The target was a DUF559 domain-containing protein from Modestobacter, possibly represented here by a single domain.

Target sequence: MLDPRAQSRPESLTRYWLGTSDLPAPELQLPVTDRRGRVVAHGDLGYSRWKVLLEYEGRQHAEAGQFDRDIDRYSLMAAGGWLVLRFARRHLTGPWTVVNRTRGALLSQGWRPGQG

The starting design was a helical minibinder of 82 residues: MSEEELRALLHAIAQRAGELVDDNPEDYERAGRIMFKARNSEDIEKVKEELKELVKELIEENKGDKDVVSKLKRLLKRIEAQ

The two are predicted to dock like this:
């Protein structure tokens, strides 16, 4: 059996681990809505029903002003009711961190086991 | 800035702080509790003060990591500007 981490890029690996877990299957290209319900963007991976968005932090986000701009982006997402999970390479050594943090985010956003 | 905008900003700041220190589960969870309070507490000014104190503690705890401290100090400045 091949190492799942060797099979695909970080986004595909995250999707695989969530899809083989007891959590709902994640969506691709999900609509991101503002607080008025209007679609203002599409996220790569997440759960539109519970407004959970998953992102992978690449090395190229280390630019000096990006940290501050991410605060502003997160604030806009939070105002729309979204919770954004960001994973870095250190979180992708196995499924635990991805599945566990996604479970916590879904629960905090109203998901309950057995919803599907 | 409206109260709703302040709540969203404090939520975002708490999230960024937790991400910076997520190798310490206790601190990650502390940040998460503040994120919850930012959306749900009746007293947002108290949440602002709690977040400010958390970030100050994180700066002290992480003095050996200049990158983390620099980012935490930028978070503190954003809180204090409110």

The site comprised a helical stretch of the target from F67 to A79, the strand from L83 to R86, and surrounding residues including R35, R90 and R101. The binder laid helix 1 across it, flanked by helices 2 and 4. All structures and outcomes here came from computation, with no affinity ever measured. Each variant was built on, and compared with, the current lead.

The first variant, M35Y in helix 2, was expected to hurt badly. Methionine had only grazed target L83, whereas tyrosine packed against it. However, binder R16 lost its salt bridge to target D70 and binder L20 left target F67, suggesting that the rigid ring disturbed the fit elsewhere.

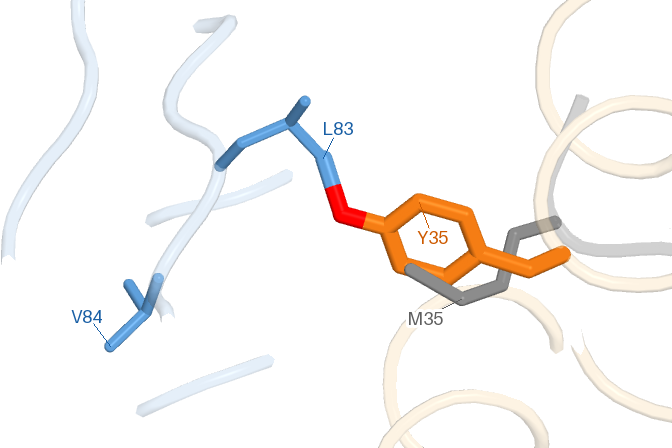
M35Y is shown beside target L83 and V84, with the old side chain gray, the new one orange and target residues blue. These views use one predicted model apiece and draw its polar contacts as dashes; the text goes by what most predictions agree on, which may be fewer bonds.

L9K+Y28N+M35L was also expected to hurt greatly. Position 9 in helix 1 lost a backbone hydrogen bond to target S75, and the short asparagine in helix 2 gave up tyrosine's packing on target R101. Leucine, like methionine, scarcely reached target L83. Either loss could have mattered.

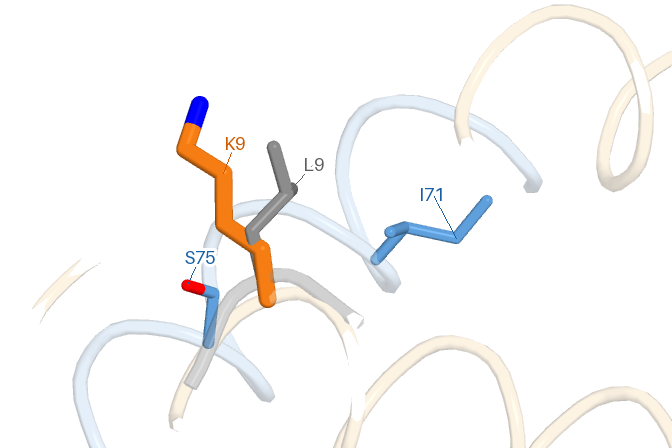
L9K is shown with target I71 and S75.

D65N+R74H was expected to help and became the current lead. Binder position 65, in a loop, had no stable target contact either way. In helix 4, arginine had made a salt bridge to target D68 and a hydrogen bond to the target A64 backbone. Histidine retained packing on target F67 and both packed against and hydrogen-bonded to D68, while binder R78 gained a salt bridge to that aspartate. This rearrangement plausibly explained the gain, although neither swap was tried alone.

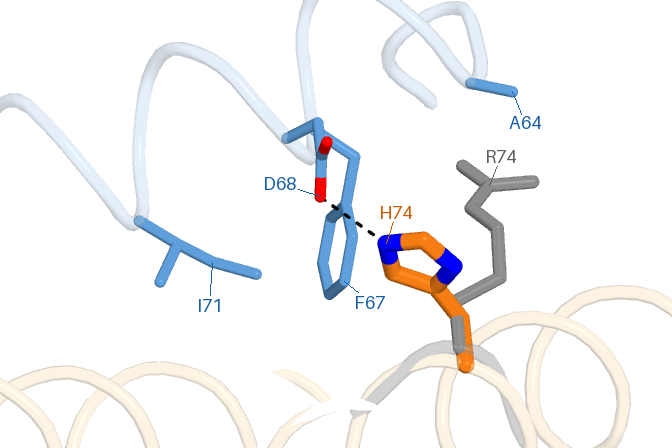
R74H is shown with target A64, F67, D68 and I71.

Little change was expected from L9F+D67K, which was not kept. Phenylalanine lost the backbone hydrogen bond to target S75, and lysine in helix 4 lost a marginal contact with target H61. Binder A12 and I13 gained packing on target I71, but binder R39 lost two hydrogen bonds to the target backbone, so the effects may have cancelled.

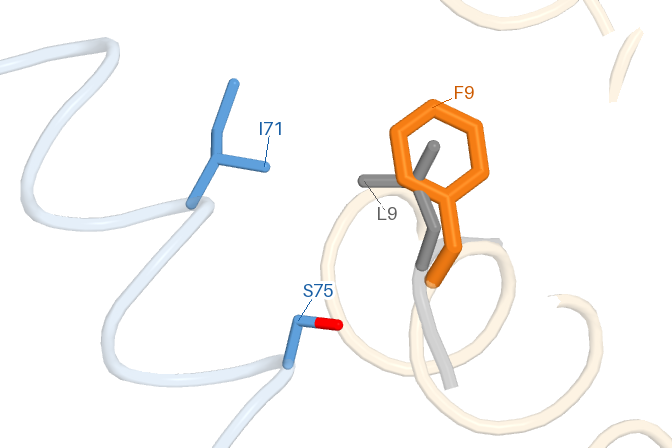
L9F is shown with target I71 and S75.

E5D+L9F+H11F, all in helix 1, was expected to help, and all three swaps were carried forward. Aspartate formed a salt bridge with target R35, which glutamate had hardly reached. Binder F11 kept histidine's contact with target A78 and added L83, a nonpolar pair suited to a phenyl ring. Binder F9 only brushed the target. The credit could not be assigned to one swap.

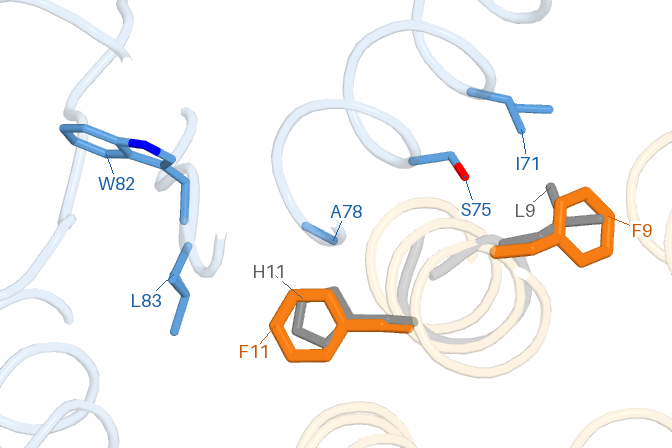
H11F and L9F are shown with target I71, S75, A78, W82 and L83.

A12W was expected to hurt. Alanine in helix 1 had nestled against target Y74 and S75, while tryptophan lay against target I71 and Y74. Binder R16 gained a salt bridge to target E57, but binder A8, F11 and I13 each lost a packing contact, as though the indole had pried the helix from its seat.

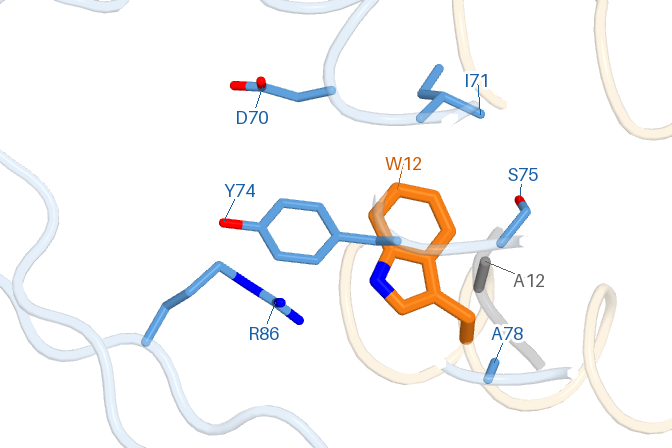
A12W is shown with target I71, Y74, S75 and A78.

For A8F+R39Q, the expectation was severe harm. Binder A8 in helix 1 had packed against target A78 and A79. Binder R39 in helix 2 had hydrogen-bonded to target Q109 and the backbone of target A78 and W82. The variant could not be placed reliably on the target, leaving crowding by the ring and loss of arginine's reach as possible causes.

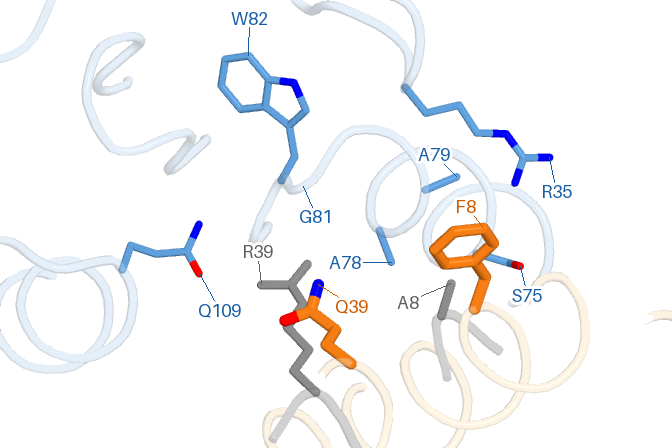
A8F and R39Q are shown with target A78, A79, W82 and Q109.

The single swap Q15N in helix 1 was expected to help and gave the next lead. Both amides packed on target Y74 and hydrogen-bonded to the target V84 backbone. With asparagine, binder E19 gained packing and a hydrogen bond with Y74, and binder D22 gained a backbone hydrogen bond with target R101. The shorter side chain may have let its neighbors settle closer.

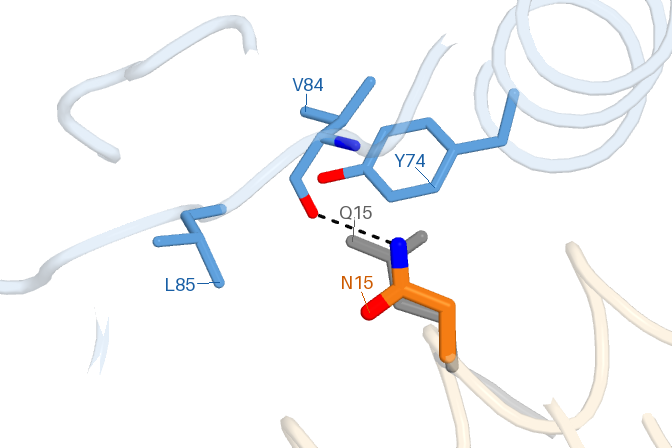
Q15N is shown with target Y74, V84 and L85.

D5E+N15Q was expected to hurt. Glutamate lost the salt bridge to target R35. Glutamine still bonded to the target V84 backbone, but neither it nor binder E19 packed on target Y74, and binder M35 lost its packing on target L83. This agreed with a preference for the shorter amide, though two residues had changed.

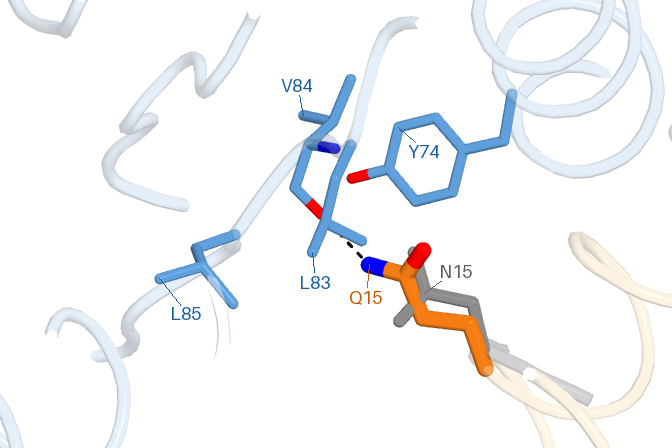
N15Q is shown with target Y74, L83, V84 and L85.

E4T+R16Y+R78K was likewise expected to hurt. In helix 1, tyrosine replaced a positive charge near target R86 with a hydrogen bond and broadened the packing. Yet threonine lost the salt bridge to target R35, lysine in helix 4 bridged only target D68 where arginine had also reached D72, and binder N15 and E19 lost contacts with target Y74. These losses apparently outweighed any gain.

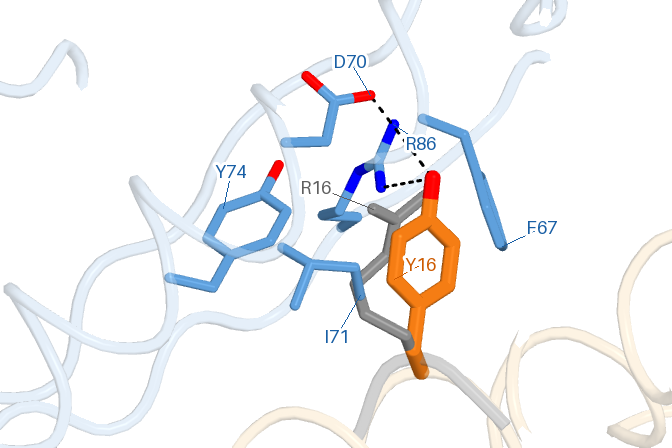
R16Y is shown with target F67, I71, Y74 and R86.

On its own, F11I was expected to hurt. Phenylalanine had spanned target A78 and L83, but isoleucine reached only A78. Although binder F36 picked up L83 and other contacts, the result suggested that position 11 needed the ring's reach as well as its hydrophobicity.

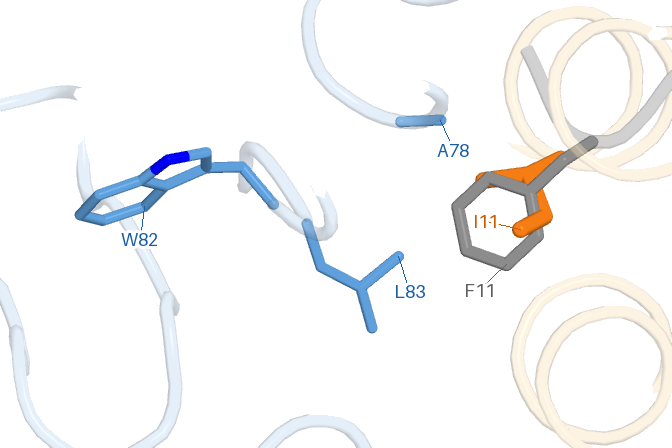
F11I is shown with target A78, W82 and L83.

N15V+E19K+Y28E was expected to hurt severely, and no dependable binding arrangement emerged. Valine lacked the amide that had bonded to the target V84 backbone. Lysine put a positive charge where binder E19 had lain against target R86, and glutamate removed the ring that had packed on target R101. Their separate costs remained unknown.

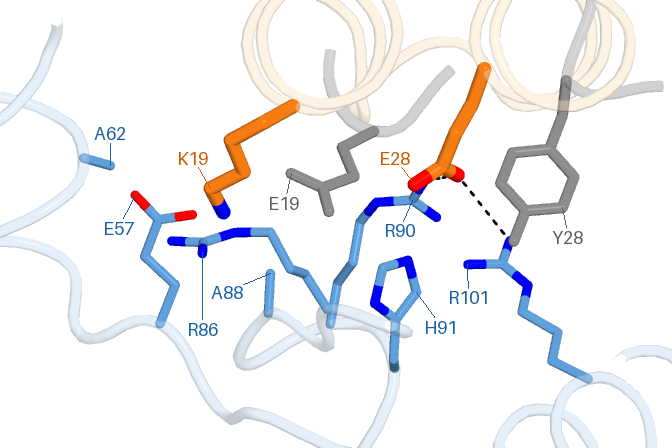
E19K and Y28E are shown with target R86, R90, H91 and R101.

With A8Q+K71W, the swaps were expected to hurt greatly. Glutamine retained target A78 but lost A79, while tryptophan in helix 4 extended lysine's contact with target F67 to E63 and A64. The binder shifted, breaking contacts of its D5, F11 and A12. Either larger side chain could have displaced it.

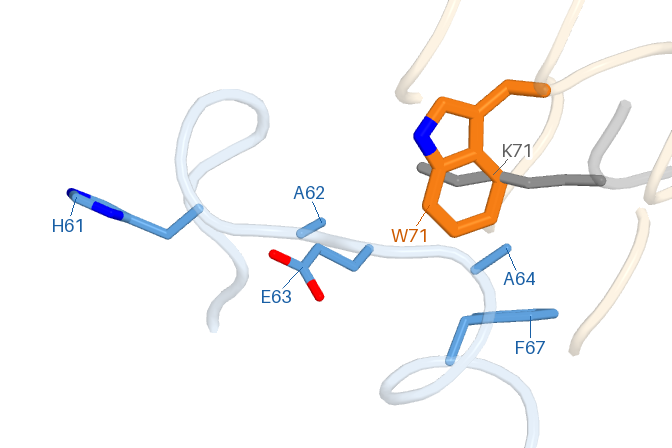
K71W is shown with target E63, A64 and F67.

I13M+D22N+D23E was expected to hurt. Methionine in helix 1 packed more fully on target I71, and binder E23 gained a salt bridge to target R90. However, binder D22, in the loop after helix 1, had bridged both R90 and R101 of the target. Neutral asparagine kept some hydrogen bonding but neither salt bridge, a plausible source of the decline.

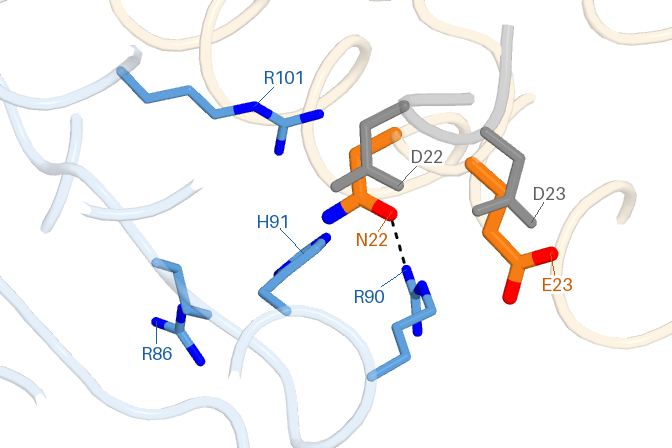
D22N and D23E are shown with target R90, H91 and R101.

A8E alone was expected to hurt badly. Glutamate packed on target A78 and A79 just as alanine had, so the contacts did not explain the result. Phenylalanine and glutamine here had also appeared in much poorer variants, suggesting a tight space, with burial of charge a possible further cost.

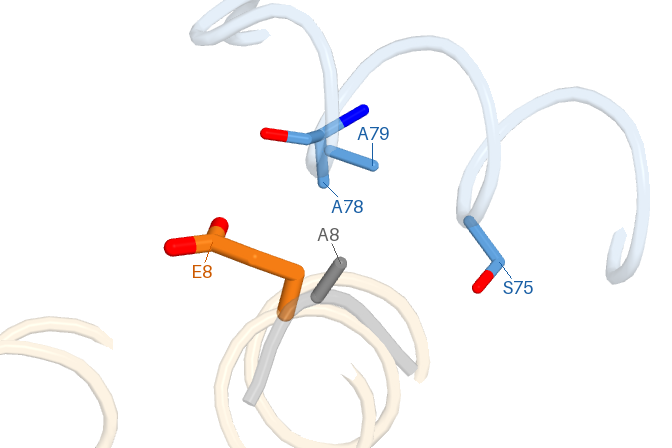
A8E is shown with target S75, A78 and A79.

D5E by itself was expected to make little difference, and the current lead stood. Glutamate again lost the salt bridge to target R35, which therefore seemed dispensable, perhaps because binder E4 also paired with that arginine. This pointed to N15Q as the main liability in D5E+N15Q.

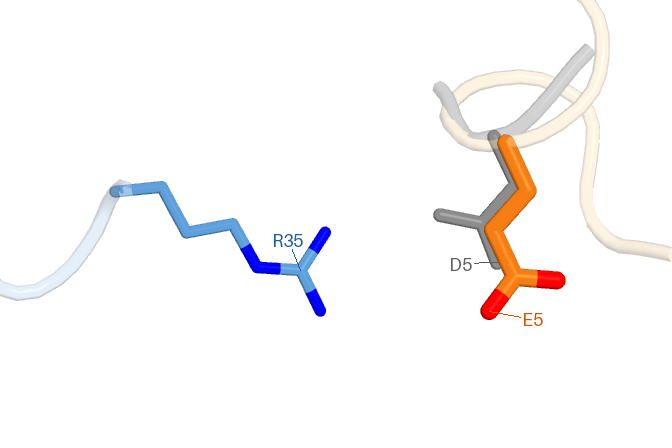
D5E is shown with target R35.

The best design overall carried E5D+L9F+H11F+Q15N+D65N+R74H. It was predicted to bind far better than the starting design, with a confidently modelled interface.

Final sequence: MSEEDLRAFLFAIANRAGELVDDNPEDYERAGRIMFKARNSEDIEKVKEELKELVKELIEENKGNKDVVSKLKHLLKRIEAQ

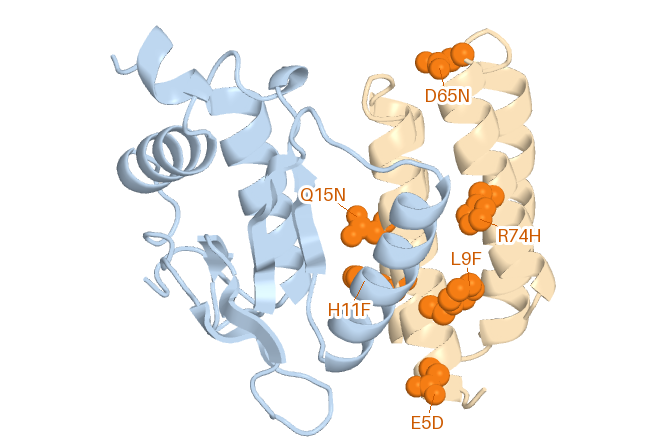
The final complex is shown with the target pale blue, the binder pale orange and side chains that differ from the start as orange spheres.

The predictions favored a binder whose helix 1 sat close to the target, with alanines at binder positions 8 and 12, phenylalanine at 11 spanning target A78 and L83, and asparagine at 15 against target Y74 and the V84 backbone. With less certainty, because these positions changed only in combinations, they favored acidic binder residues at 4, 19 and 22 facing target arginines, tyrosine at 28 against target R101, and arginine at 39 reaching the target backbone. Binder H74 and R78 suited the patch around target F67, D68 and D72. The swaps to avoid were larger side chains at binder positions 8 and 12, tyrosine at 35, and probably removal of the charge at 22. New contacts often failed to improve predicted binding when they came at the expense of the fit nearby.